# Shaping a nanobody interface against 8-oxo-dGTP diphosphatase

A surface that mixes glutamates with exposed leucines poses two chemical problems at once. Its carboxylates are costly to strip of water unless they gain polar partners, whereas its hydrocarbon favors burial. The site studied here, on an 8-oxo-dGTP diphosphatase from unclassified Acidobacteriota, presented this mixture across a helix and neighboring strands and loops.

Target sequence: MVIDVVAAVIRRDGKILITQRLDDVDLARLWEFPGGKVEAGESFEVALQREILEELGVEIRIHEEFFTTEHDYITKSVRLHFYVCTILRGEPAPLAVADLRWIRPDELWNFEFPPADADLIARLARDVR

Starting nanobody: QVQLQESGGGLVQAGGSLRLSCAASGSISPFYNMGWYRQAPGKLRELVAAISRNGVTLYADSVKGRFTISRDNAKNTVYLQMNSLKAEDTAVYYCNARAANGGSRKEYWGQGTQVTVSS

The predicted pose of the binder on its target:
């Protein structure tokens, strides 16, 4: 079974927005890119807009798919679709996340992310120009 | 336990207006997103509009500029003002709300209200 997950690389002023999920009970409090599962009958764009609105309370413009990766679990596979985004309206607030931070791409290594995000992190850190 | 009840649907001529309401009962805490979806016969259900807990809105391109979503958090109620209605707006409209459920989020759906736009 393959589950599609969409996530946003939201850029502003040379920085990227990262979040901690509310349902993360891990002591490390891992960081991640905001997003969520695509639901039945839902386009990837609508899913991403819906999740960002819920988590951060902003309307985003979705530019292009930046990166896609697949991570296999025991009972399922997850395809993660990362999109470059900008904010059209609102100021991000931690509505359904534990915390949020605007960080420079070269600071990404200072934060702990799930293993599934490792390739994205490496790419974002190299693409800083 | 959480129940969503829509009202305000009906038959209207093209160019007319309707106002949908959806009241949520049985919830102790505020919802995250509240919104409206619609489904026409033979089509998939689609997002019409959503509004975040802090009031930021999202609209489908097909309704932008014609529909306005708003919410009253004290009453757990979401509204959809539908102006300049077109035949293609004919559908069953469903209220949607999302809330915390332990460490995750749960969706709730209303029963739906029919909107019919005659040309």

All structures and changes in binding were predicted by a computational model, and none was measured experimentally. Residues were numbered sequentially along each chain, without an antibody numbering scheme.

In the starting design, which was the first lead, the binder's second complementarity-determining region (CDR2) covered target Leu53, Gly57 and Leu95. In CDR1, Asn33 hydrogen-bonded to the backbone of target Arg50 and Glu54. From CDR3, Arg98 formed salt bridges with target Glu39, Glu51 and Glu54, and Arg105 with target Glu51, Glu54 and Glu55.

## CDR2 and the rim of the site

The design carrying A50Y scored far below the current lead. Binder Ala50 had only grazed target Leu53, and with tyrosine there the model could not place the nanobody reliably. The space beside the helix was probably too small for an aromatic ring.

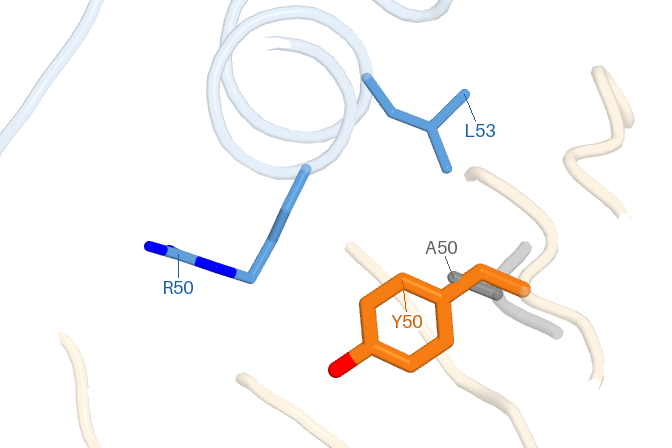
A50Y beside target Arg50 and Leu53, with the old side chain gray, the new one orange and target residues blue. Throughout, dashed lines are the polar contacts of just the one model drawn; the text counts only contacts that most of the models share.

Together, Y32F, R53Q, L58F and G103L made binding far less likely, by the model. Binder Tyr32 had rested on target Glu54 and Ala96, Arg53 had hydrogen-bonded to the target's Leu95 backbone, and Leu58 had met target Gln49. No dependable complex emerged, so the loss could not be traced to any one contact.

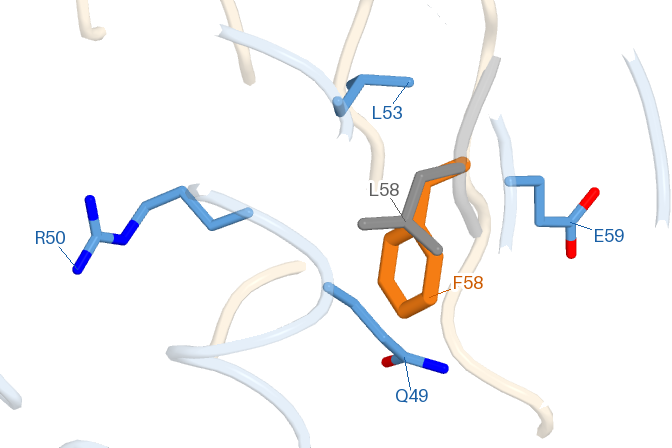
L58F overlaid on the earlier pose, with target Gln49, Arg50, Leu53 and Glu59.

A design combining Y32F, N54I, T57I and E107H also scored far below the lead. Binder Asn54 had lain against target Leu95, while Thr57 was peripheral. Replacing binder Glu107 might have eased repulsion from target Glu39, but without a credible pose any such benefit remained hidden.

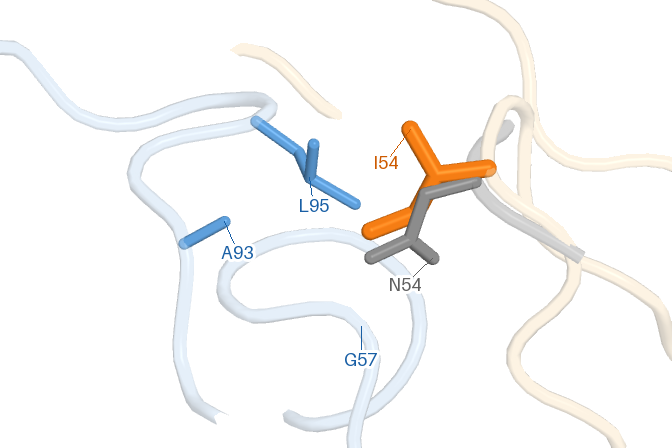
N54I overlaid on the earlier pose, with target Gly57, Ala93 and Leu95.

A100V alone scored about level with the lead and was not kept. The valine reached target Ala96, where alanine had made no steady contact, and binder Arg105 gained a hydrogen bond to the same residue's backbone. Binder Asn33, however, lost its hydrogen bonds to the helix, so gains and losses may have cancelled.

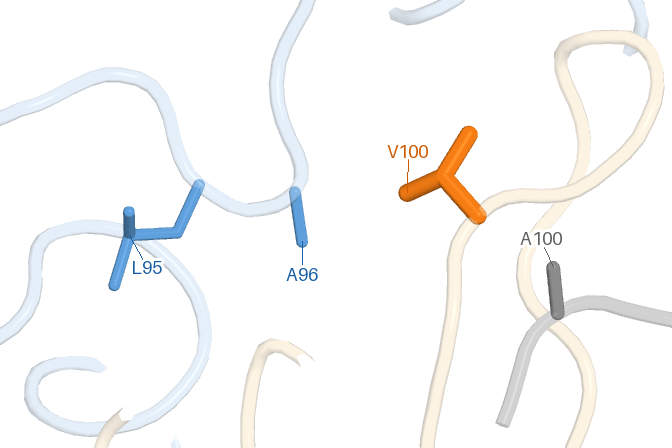
A100V with target Leu95 and Ala96.

## The face of the target helix

With N33M, S52E, L58Q and R98H, the model judged the nanobody far less likely to bind. No reliable pose remained. Methionine could not reproduce the side-chain hydrogen bonds of binder Asn33, and a mostly neutral histidine was unlikely to replace the salt bridges of binder Arg98. Adding a glutamate near an acidic helix may have compounded matters.

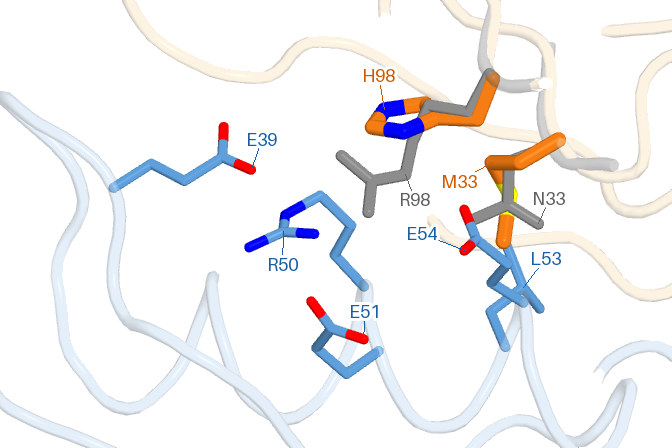
N33M and R98H overlaid on the earlier pose, with target Glu39, Arg50, Glu51, Leu53 and Glu54.

The substitutions N33L, V56P, L58Y and S104D gave a design that scored below the lead. The nanobody docked differently: its residue 33 left the helix for target Leu95, Pro56 met target Pro94, and Tyr58 covered target Leu53, Gly57 and Leu95. The new packing apparently did not compensate for the arrangement it displaced.

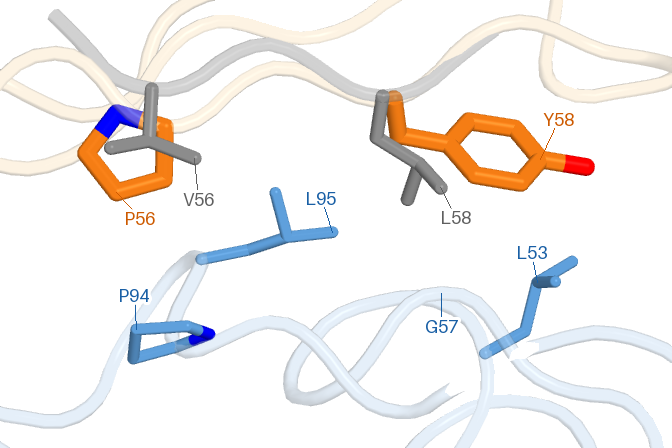
V56P and L58Y with target Leu53, Gly57, Pro94 and Leu95, the old binder overlaid on the new pose.

Pairing N33S with R98N put the design far below the lead. Both original binder residues had engaged target Glu54, and their shorter replacements yielded no trustworthy complex. Lost reach and lost positive charge were both plausible causes.

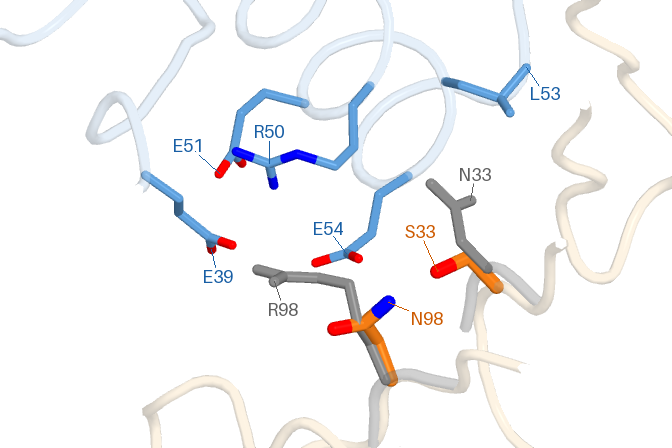
R98N and N33S overlaid on the earlier pose, with target Glu39, Arg50, Glu51, Leu53 and Glu54.

M34T with S52A left the nanobody less likely to bind, by the model. Binder residue 34 made no steady target contact in either form, and Ala52 met target Leu53 as serine had. Nearby, binder Asn33 lost part of its hold on the helix, and Asn54 shifted from target Leu95 to Gly57. Because this methionine usually points into a nanobody's core, the effect may have been indirect.

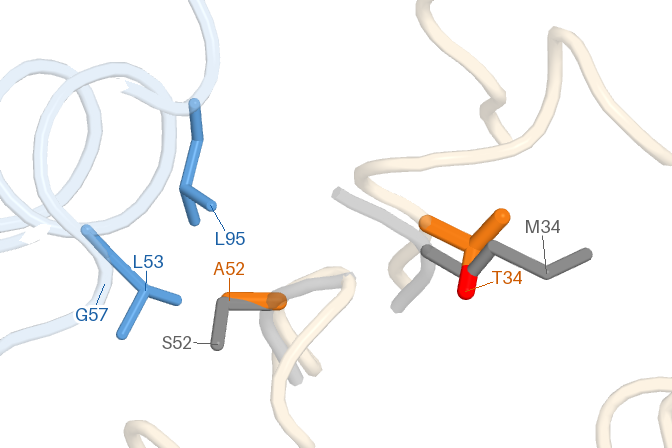
S52A and M34T with target Leu53, Gly57 and Leu95.

The design with Y32A, S52A, A99G and A100V scored above the lead and replaced it. Truncating binder Tyr32 removed its contacts with target Glu54 and Ala96, while Val100 settled against target Leu22 and Ala96. Binder Ala52 stayed on target Leu53, and Asn54 gained a hydrogen bond to the target's Gly57 backbone. Since A100V alone had changed little, the valine may have needed smaller neighbors, although no single substitution could be credited.

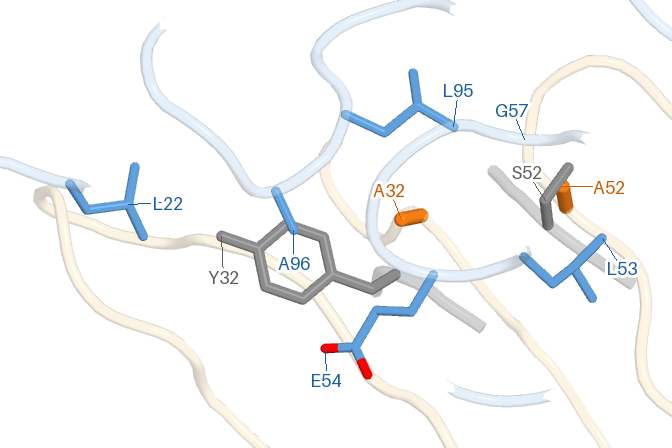
S52A and Y32A with target Leu22, Leu53, Glu54, Gly57, Leu95 and Ala96.

## The patch around target Leu53

Adding N54Q and L58I made binding more likely, by the model, and both were carried forward. Binder Gln54 gave up the hydrogen bond to target Gly57 and only brushed the surface. Whereas binder Leu58 had met target Gln49, isoleucine also reached target Leu53 and Glu59. Branching nearer the backbone may have suited this patch, though the substitutions were not tested separately.

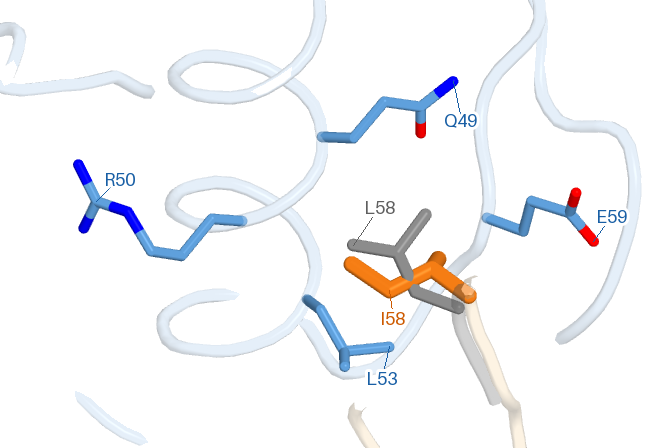
L58I with target Gln49, Arg50, Leu53 and Glu59.

N33K, V56N, I58N and R105I together scored far below the current lead. The model found no convincing pose. Binder Val56 and Ile58 had covered target Leu53 with hydrocarbon, and Arg105 had paired with target Glu51 and Glu55. Polar amides over the leucine and an isoleucine beside the carboxylates probably mismatched both regions.

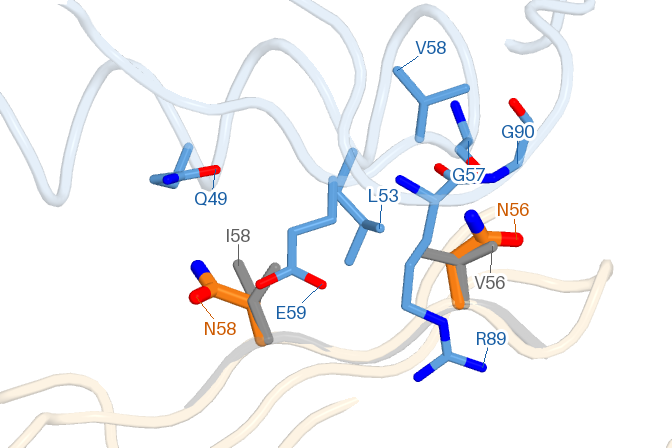
V56N and I58N overlaid on the earlier pose, with target Gln49, Leu53, Gly57, Val58, Glu59 and Arg89.

By the model, a design bearing N33D, I51L, A52S and I58V was far less likely to bind. Its placement was uncertain. Binder Asp33 would have brought negative charge next to target Glu54, while Ser52 and Val58 would have offered target Leu53 a less hydrophobic cover. Binder Ile51 had scarcely touched the target.

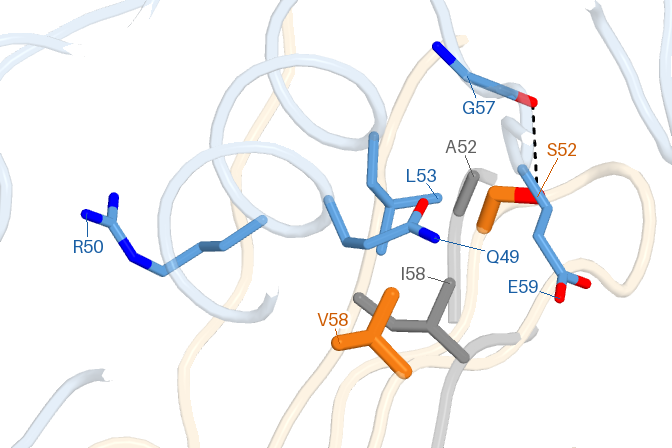
I58V and A52S with target Gln49, Arg50, Leu53, Gly57 and Glu59.

F31H left the predicted likelihood of binding about unchanged, and the lead was retained. Histidine lost the contact that binder Phe31 had made with target Leu95, and binder Arg105 lost its hydrogen bond to the target's Ala96 backbone. Neither interaction therefore appeared essential.

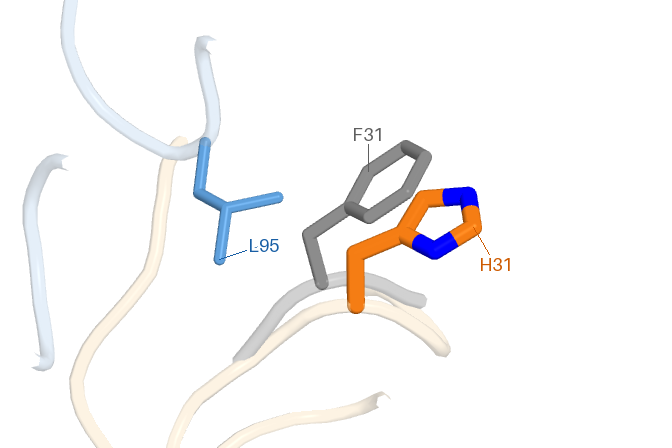
F31H with target Leu95.

On its own, I51L scored far below the lead. The glancing contact between binder Ile51 and target Leu53 did not explain why a reliable pose disappeared. The isoleucine may instead have supported CDR2 from within, and its replacement could have sufficed to undermine the earlier design containing I51L.

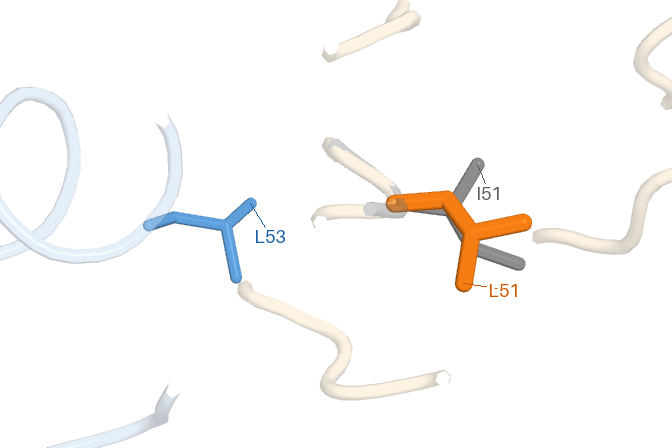
I51L overlaid on the earlier pose, with target Leu53.

## Contacts around target Glu54

The combination of T57K, V100L, G103Y and R105K scored far below the lead. Binder Leu100 contacted target Leu22 and Ala96, while binder residues 57 and 103 stayed marginal. Binder Arg105 had bridged target Glu51 and Glu55 and bonded to the Ala96 backbone, whereas lysine paired only with target Glu54. This suggested that the broad guanidinium group mattered beyond its charge, although the other substitutions may have contributed.

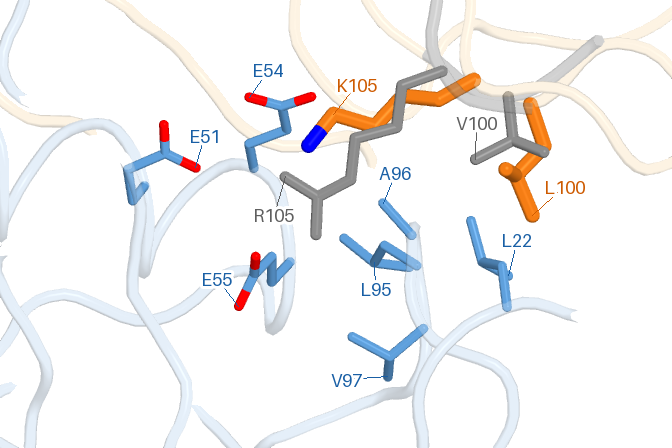
R105K and V100L with target Leu22, Glu51, Glu54, Glu55 and Ala96.

With N33T alone, the design scored above the lead and took its place. Threonine kept the packing against target Leu53 and Glu54 but lacked the hydrogen bond that binder Asn33 had made to the target's Leu53 backbone. A compact, branched side chain bearing a methyl group perhaps fitted the helix better. Methionine, leucine, serine, lysine and aspartate had all appeared here in poorer designs, but always alongside other substitutions.

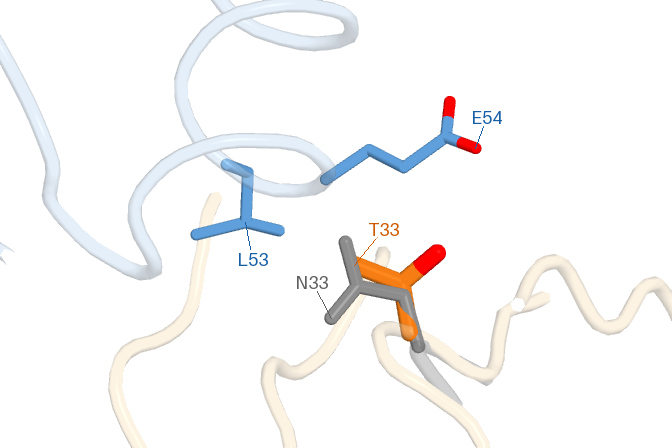
N33T with target Leu53 and Glu54.

## The interface as a whole

The best design carried Y32A, N33T, S52A, N54Q, L58I, A99G and A100V. It scored far above the starting nanobody, and its interface was predicted with confidence.

Final sequence: QVQLQESGGGLVQAGGSLRLSCAASGSISPFATMGWYRQAPGKLRELVAAIARQGVTIYADSVKGRFTISRDNAKNTVYLQMNSLKAEDTAVYYCNARGVNGGSRKEYWGQGTQVTVSS

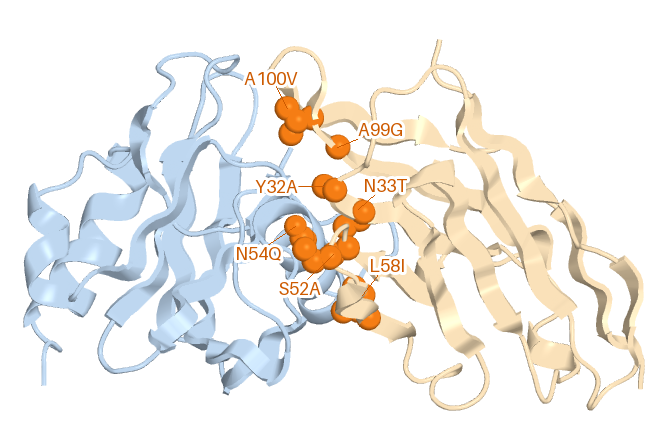
The final complex, with the target pale blue, the binder pale orange and side chains that differ from the start as orange spheres.

The predictions favored a binder that met target Leu53 and its surroundings with compact, largely nonpolar side chains: Thr33, Ala52, Val56 and Ile58. At the rim, they favored a combination that placed binder Ala32 on target Leu95 and Val100 on target Leu22 and Ala96. The acidic region was best served by arginines, with binder Arg98 paired to target Glu39 and Arg105 to target Glu51, Glu54 and Glu55.

The clearest changes to avoid, each tested alone, were a bulky tyrosine at binder position 50 and a seemingly conservative leucine at position 51. On the weaker evidence of combined substitutions, the predictions also disfavored replacing either CDR3 arginine, placing acidic side chains against the helix, or making binder positions 56 and 58 polar.